A leucine on one of the target's helices sits amid the site studied here, with a second leucine beside it, a tyrosine and a proline on a nearby loop, and a long acidic loop to one side. The target is a DUF177 domain-containing protein from Ammoniphilus, possibly just one domain of it, and the binder is a 72-residue miniprotein with three helices.

Target sequence: MKILVNELEKVQGQRQQLEGPVITKGIKYPHLQFENFTFMGQAQKIAELVDVAGDLSGAIKTGCSRCATPTTYDFSTSFSEQFSDQIEQVDDDEDEAESEIIPYQGVEIDLTPYFRQTILLDMPQIYLCSDTCKGLCPTCGTNWNEQTCSCNNERIDPRLADLALFFKKDKE

Starting binder: RLSKRLQKVREFLQRFFNANKRGGSEEDFKFAENLVEQILEDNPHRSKRFRKAALKILKEFFEFFFKKKKKQ

Predicted structure:
Amino acid sequence: MKILVNELEKVQGQRQQLEGPVITKGIKYPHLQFENFTFMGQAQKIAELVDVAGDLSGAIKTGCSRCATPTTYDFSTSFSEQFSDQIEQVDDDEDEAESEIIPYQGVEIDLTPYFRQTILLDMPQIYLCSDTCKGLCPTCGTNWNEQTCSCNNERIDPRLADLALFFKKDKE
Amino acid sequence: RLSKRLQKVREFLQRFFNANKRGGSEEDFKFAENLVEQILEDNPHRSKRFRKAALKILKEFFEFFFKKKKKQ
């Protein structure tokens, strides 16, 4: 999906509908299939600023993270980005803060990389067939959603507790 | 202070490593590094500062896990 900046310039200040399929085949993530992704939103140009806002939605097909049952997750997230050709592209950034406005050049903006970034950063890392999924027995593979087993599973991994402390320290 | 995009990278990494309850292996870190590199490659206007900061966040996760593992 590309924005034609010259067309937005002709109708400056007016929100133009922007919708269509999102190309997800370039996303490299094992065990996930990204299907029927679409963007539905608006674009406008006000002065030097191109504003794009809307919703990204689609389906993620994978196995349940706890029991491996095939699962489809209905993904939806908001998208909001601003572009300007009046911002220098800085290759040496030791002393500069990163701008939230994205630089571009020319008469077109390709939204595909920014859609893919948003999907990758916003998608969940755990996919469950049910909010109450009990998972598989780690010893015998019994699906605890369907039956029980007599295995003794007493292992605890203390490193997961320390990860929570690590994030609290950085949140200040 | 992190930018909005760097905060999203940090939150992604937090969710990624939280989801891996037995996690922190070198394989998990290599996978996370490849995902961050994929994001950086797909965004042609990323600054060198953004790239350095994103990889620094990942390195801090690595040092936290391996520093703890050596003490155990």

Every structure and every effect on binding described here is computed, not measured.

That leucine is the target's L121. At the start, the binder's first two helices lie against it, while the binder's amino terminus and the loop after helix 2 reach the acidic loop around target E98 and E100. Each variant is built on the best design so far, and mutations always refer to the binder.

## Variant 1: S3R, R15F, F64M

S3, near the amino terminus, grazes target E98 and E100. R15 in helix 1 hydrogen-bonds to the backbone of target L121, and F64 in helix 3 rests on target F166.

The predicted outcome against the starting design is a large loss. The model cannot place this variant with confidence. Phenylalanine has no side-chain donor to replace arginine's hydrogen bond, which may contribute, but the three mutations cannot be separated.

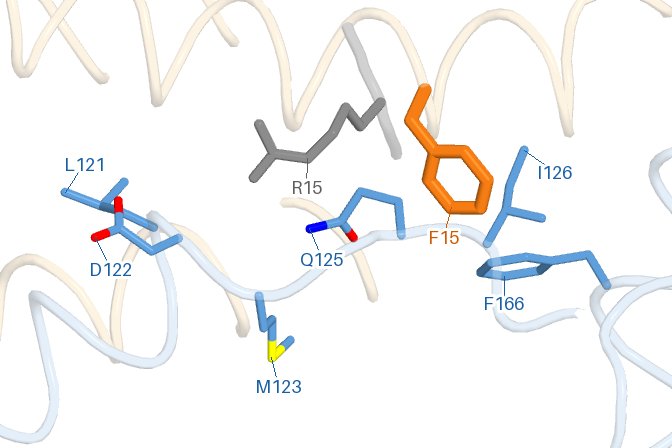
R15F near target L121, D122 and M123, with the old side chain in gray, the new one in orange and target residues in blue. The close-ups each come from a single predicted structure, whose polar contacts are dashed; only those that persist from model to model count as bonds in the text.

## Variant 2: R15H, Q38D

R15 bonds to the target's L121 backbone. Q38 in helix 2 bonds to the backbone of target K28 and lies against K28 and L120.

The predicted verdict is an impaired binder, with no reliable pose. Both replacements are shorter, and aspartate lacks glutamine's amide donor, so both backbone bonds are plausibly at risk.

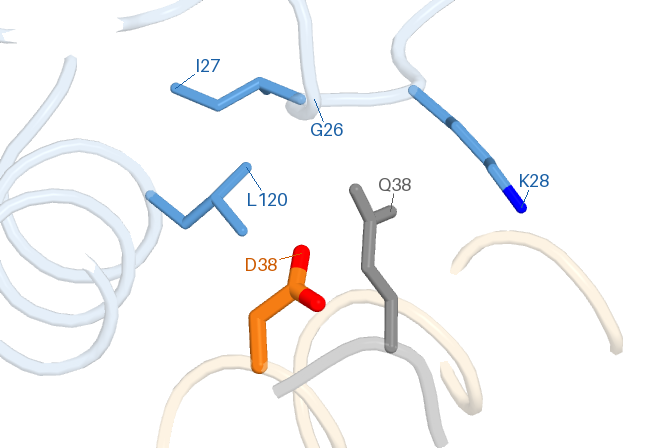
Q38D beside target K28 and L120, with the variant laid onto the earlier design's pose.

## Variant 3: N18K, L35E

N18 in helix 1 only brushes target L163, while L35 in helix 2 sits against target Y29.

In the model, this looks like a worse binder than the starting design, and its placement is uncertain. A likely cost is putting a carboxylate, which prefers water, against a largely nonpolar patch.

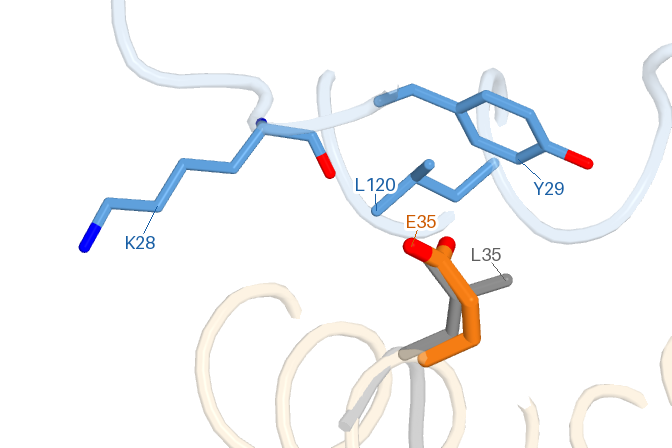
L35E near target K28, Y29 and L120, with the variant laid onto the earlier design's pose.

## Variant 4: S3T, K4R

S3 hardly reaches target E98 and E100. K4, in helix 1, lies against E100 and hydrogen-bonds to it through its own backbone.

The computed outcome is a gain, and both mutations are carried forward. T3 now rests on E98, while R4 keeps the backbone bond and adds a salt bridge to target E81. Threonine's extra methyl group and arginine's longer, broader charged end may each improve the fit to this acidic surface.

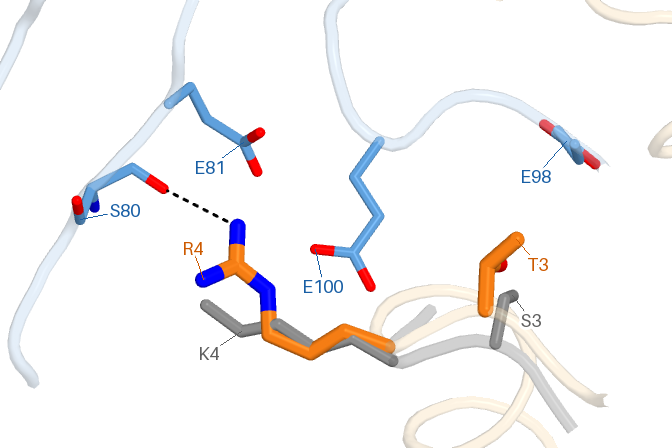
K4R and S3T beside target S80, E81, E98 and E100.

## Variant 5: V9L, L35F, I39F

V9 in helix 1 grazes target L121. In helix 2, L35 touches target Y29, and I39 lies across target Q117, L120 and L121.

The verdict is an improved binder by prediction, so all three mutations stay. F35 now spans Y29, L120 and L121, while F39 covers Q117 and L121 and makes a backbone hydrogen bond to Q117. L9 still makes only glancing contact. The larger rings probably cover the leucine patch more fully, enough to offset the loss of binder Q38's contacts.

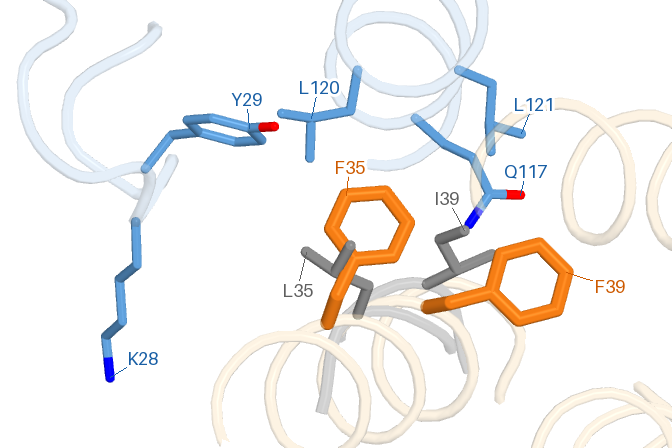
I39F and L35F among target Y29, Q117, L120 and L121.

## Variant 6: R4Q, A19T, R22Q

R4 makes its backbone bond to target E100. In the loop after helix 1, A19 sits on target Q125 and I126, and R22 brushes target L160.

This looks like a far worse binder than the best design so far, according to the model. Q4 and T19 keep the old contacts and Q22 has no lasting partner, while binder R15 loses a bond to the target's M123 backbone. These small shifts hardly explain the drop, though removing two positive charges may weaken attraction to an acidic target.

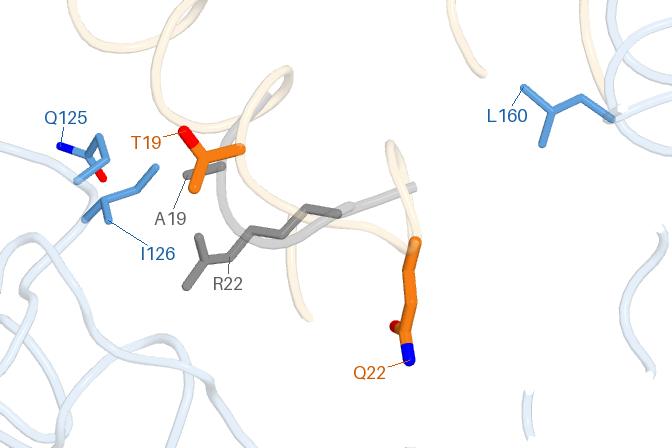
A19T and R22Q with target Q125, I126 and L160.

## Variant 7: R5H, F31L

R5 in helix 1 forms a salt bridge with target E81 and leans on target Q117. F31 in helix 2 touches target Y29 and P30.

The predicted result is a large gain, and both mutations are kept. H5 hydrogen-bonds to E81 and lies against it, while L31 touches only P30. Binder Q38 regains its bond to the target's K28 backbone and binder R49 meets target E94, although helix 1 sheds some contacts. The smaller side chains may let the binder settle better, but neither mutation can be credited alone.

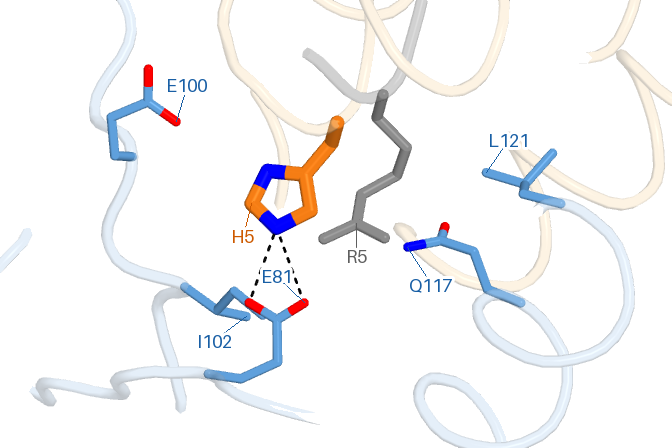
R5H beside target E81, E100 and Q117.

## Variant 8: H5K, R22L, L58F

H5 bonds to and rests on target E81. R22 grazes target Y29, and L58 in helix 3 has no consistent target contact.

The modelled verdict is a severely impaired binder. K5 forms a salt bridge with E81 and bonds to target Q117, L22 reaches target R159, and F58 stays off the target. Meanwhile binder F35 leaves Y29, and the Q38 bond to target K28 and the R49 contact with target E94 disappear. The binder seems to shift, so a new salt bridge need not mean a better interface.

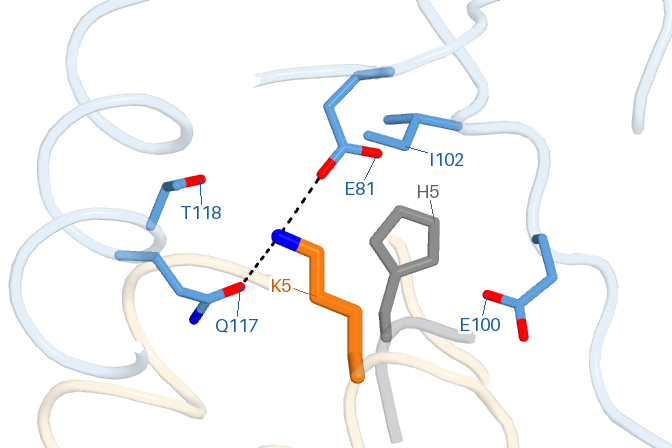
H5K near target E81, Q117 and T118.

## Variant 9: R22L, F39V

R22 lightly touches target Y29, and F39 covers target Q117 and L121.

The variant looks much weaker in prediction than the best design so far, with no dependable pose. Valine is probably too short to cover what the ring does. However, R22L also appears in variant 8 and could share the blame.

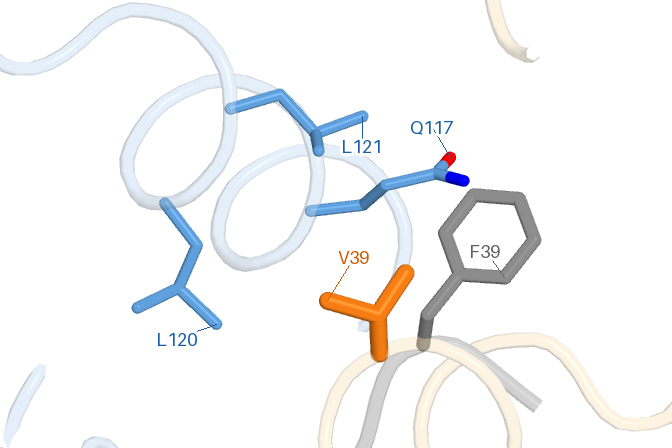
F39V facing target Q117, L120 and L121.

## Variant 10: K21R, R46H, Q72M

K21, in the first loop, and the terminal Q72 have no steady target partners. R46, in the loop after helix 2, forms a salt bridge with target E98 and bonds to the backbone of target S99.

The computed outcome is a loss. None of the new residues engages the target consistently, and binder F35 slips off target L120. Histidine, shorter and mostly uncharged, likely cannot replace arginine's hold on the acidic loop.

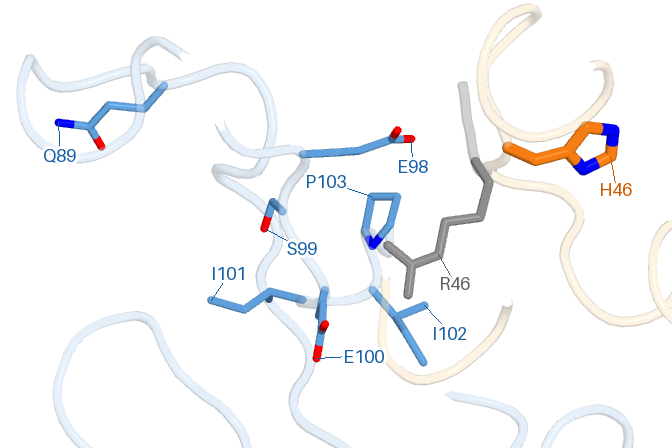
R46H near target E98, S99 and E100.

## Variant 11: F39M, Q72I

F39 lies on target Q117 and L121, whereas Q72 makes no lasting contact.

The predicted verdict is a greatly impaired binder. M39 keeps Q117 but loses L121, and binder R46 loses its bonds to target E98 and S99. Since I72 also stays clear of the target, position 39 is the likelier cause: a flexible chain may support this spot less well than a flat ring.

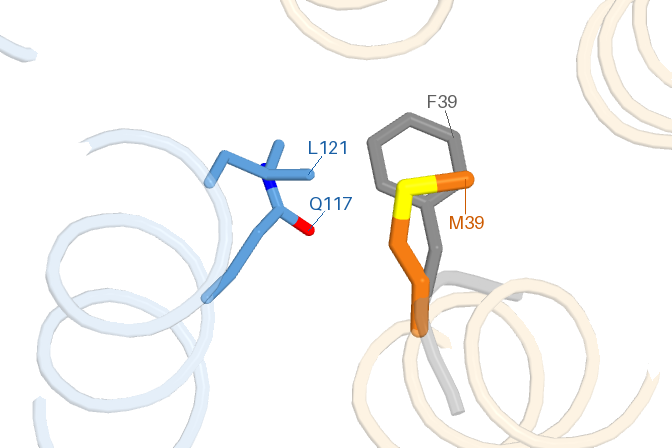
F39M with target Q117 and L121.

## Variant 12: R4H, D42E

R4 now bonds to the backbone of target S80, pairs with target E81 and keeps its backbone bond to target E100. D42 in helix 2 rests on target P113 and forms a salt bridge with target R116.

This is expected to be a worse binder than the best design so far. E42 preserves aspartate's contacts, but H4 retains only the backbone bond, and binder F35 leaves target L120. The loss of arginine's reach and charge is the more evident explanation.

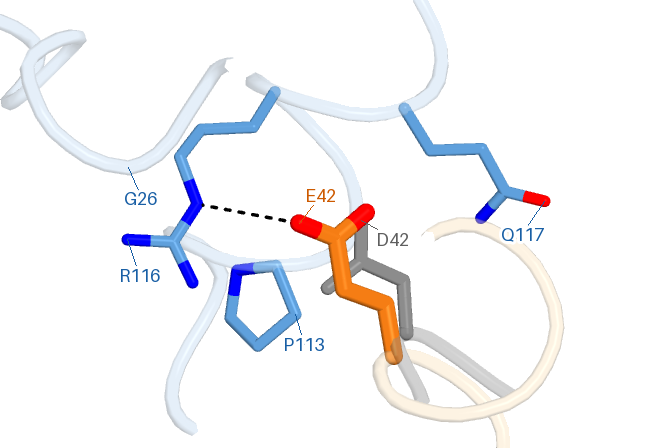
D42E beside target P113, R116 and Q117.

## Variant 13: R4I, R15E, F39Y

R4 engages target S80, E81 and E100, R15 bonds to the target's L121 backbone, and F39 covers target Q117 and L121.

The predicted outcome is a large loss, and no trustworthy pose emerges. Isoleucine cannot form a salt bridge, glutamate brings negative charge close to target D122, and tyrosine adds a hydroxyl by the leucine patch. Any of these could be responsible.

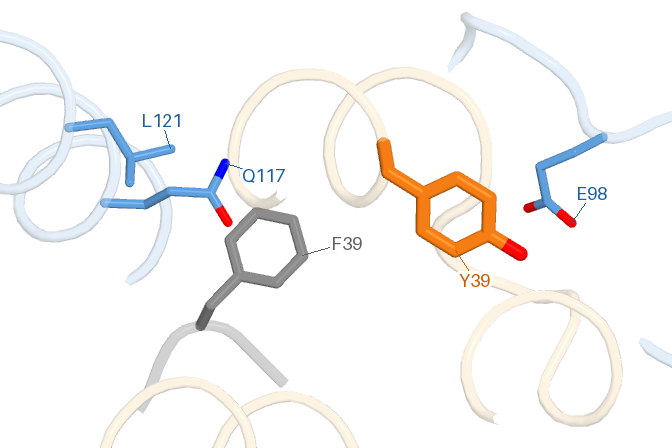
F39Y near target E98, Q117 and L121, with the variant laid onto the earlier design's pose.

## Variant 14: K21P, L31Q, F50L

K21 has no steady target partner, L31 touches target P30, and F50 in helix 3 rests on target E98.

The computed verdict is an impaired binder. P21 stays off the target and Q31 still meets P30, but L50 only grazes E98 and binder R49 no longer lies against target E94. Weaker contact with the acidic loop may outweigh a new salt bridge from binder R4 to target E100, and proline could also strain the binder's loop.

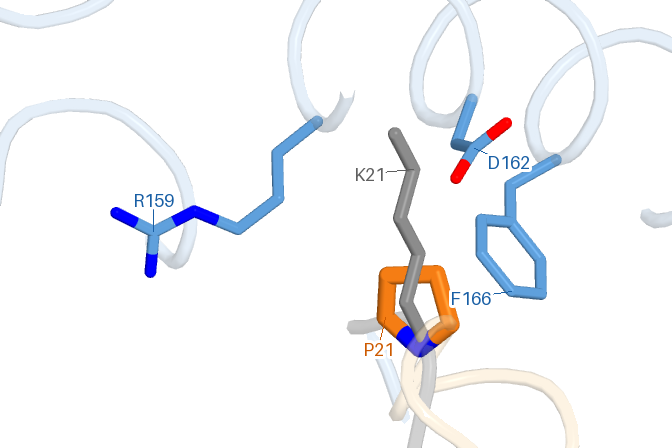
K21P with target R159, D162 and F166, with the old binder laid onto the new pose.

## Variant 15: R15W, F35L, R49H

R15 bonds to the target's L121 backbone, and F35 lies on target Y29 and L120. R49 in helix 3 rests on target E94 and bonds to its backbone.

By prediction, this looks like a far worse binder than the best design so far, and the model cannot settle on a pose. Altering three separate contact sites together may simply remove too much support.

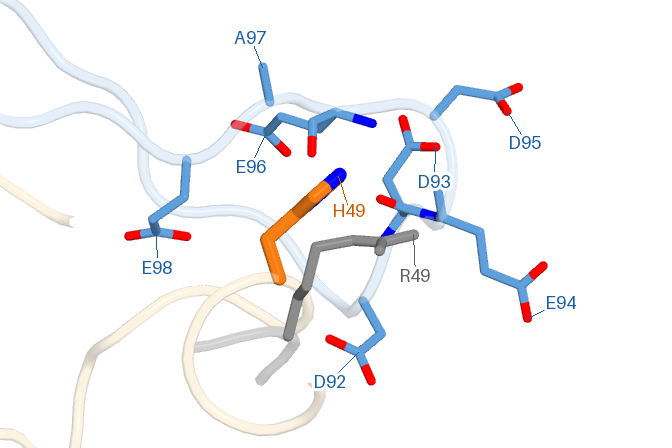
R49H beside target D93, E94 and E96, with the variant laid onto the earlier design's pose.

## Variant 16: N20H, F50K

N20, in the first loop, brushes target S65 and I126, while F50 rests on target E98.

The predicted outcome is a loss. H20 has no steady partner, and K50 instead makes a salt bridge with target E96 and a backbone bond to target D93. Despite other new contacts, binder R46 loses its salt bridge to E98, N43 its bond to target Q117, and F35 its contact with target L120. The ring may help hold E98 where R46 can reach it.

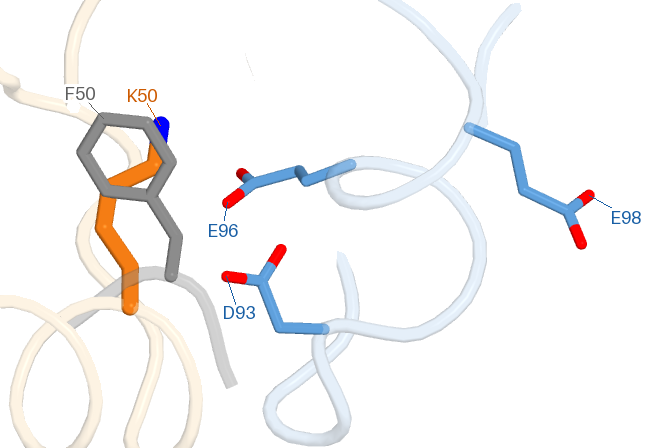
F50K among target D93, E96 and E98.

## What this target wants

The best design overall is variant 7, which carries S3T, K4R, R5H, V9L, F31L, L35F and I39F. It is predicted to bind far better than the starting design, with a confidently modelled interface.

Final binder: RLTRHLQKLREFLQRFFNANKRGGSEEDFKLAENFVEQFLEDNPHRSKRFRKAALKILKEFFEFFFKKKKKQ

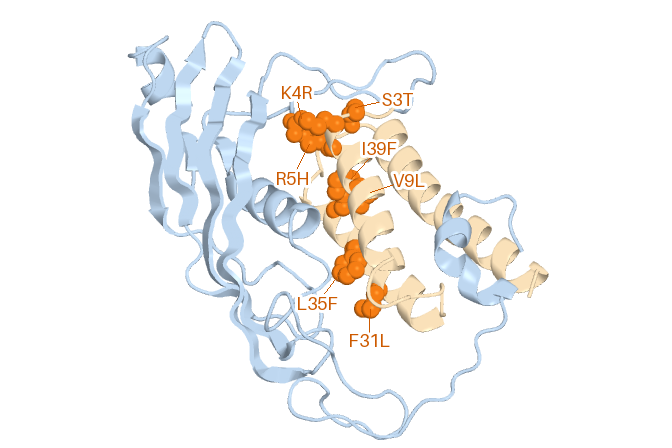
The whole final complex, with the target in pale blue, the binder in pale orange and side chains that differ from the start as orange spheres.

Because mutations come in groups, preferences at single positions are inferences. At the center, the predictions favor phenylalanines at binder positions 35 and 39, covering target Y29, Q117, L120 and L121, with binder F12 alongside and the smaller L31 on target P30. Around this core they favor hydrogen-bond donors that reach the target's backbone, R15 to L121 and Q38 to K28, and an acidic residue at position 42 facing target R116.

On the acidic side, they favor T3 against target E98, R4 and H5 at target E81, R46 and F50 at target E98, and R49 at target E94.

The predictions disfavor replacing F39, putting an acid at position 35 or 38, and swapping the F50 ring for leucine or lysine. Every variant that gives up arginine at position 4, 15, 22, 46 or 49 also fares worse, even though R22 scarcely touches the target. Yet positive charge is not favored everywhere: at positions 5 and 50, variants with lysine form salt bridges and still lose in the predictions.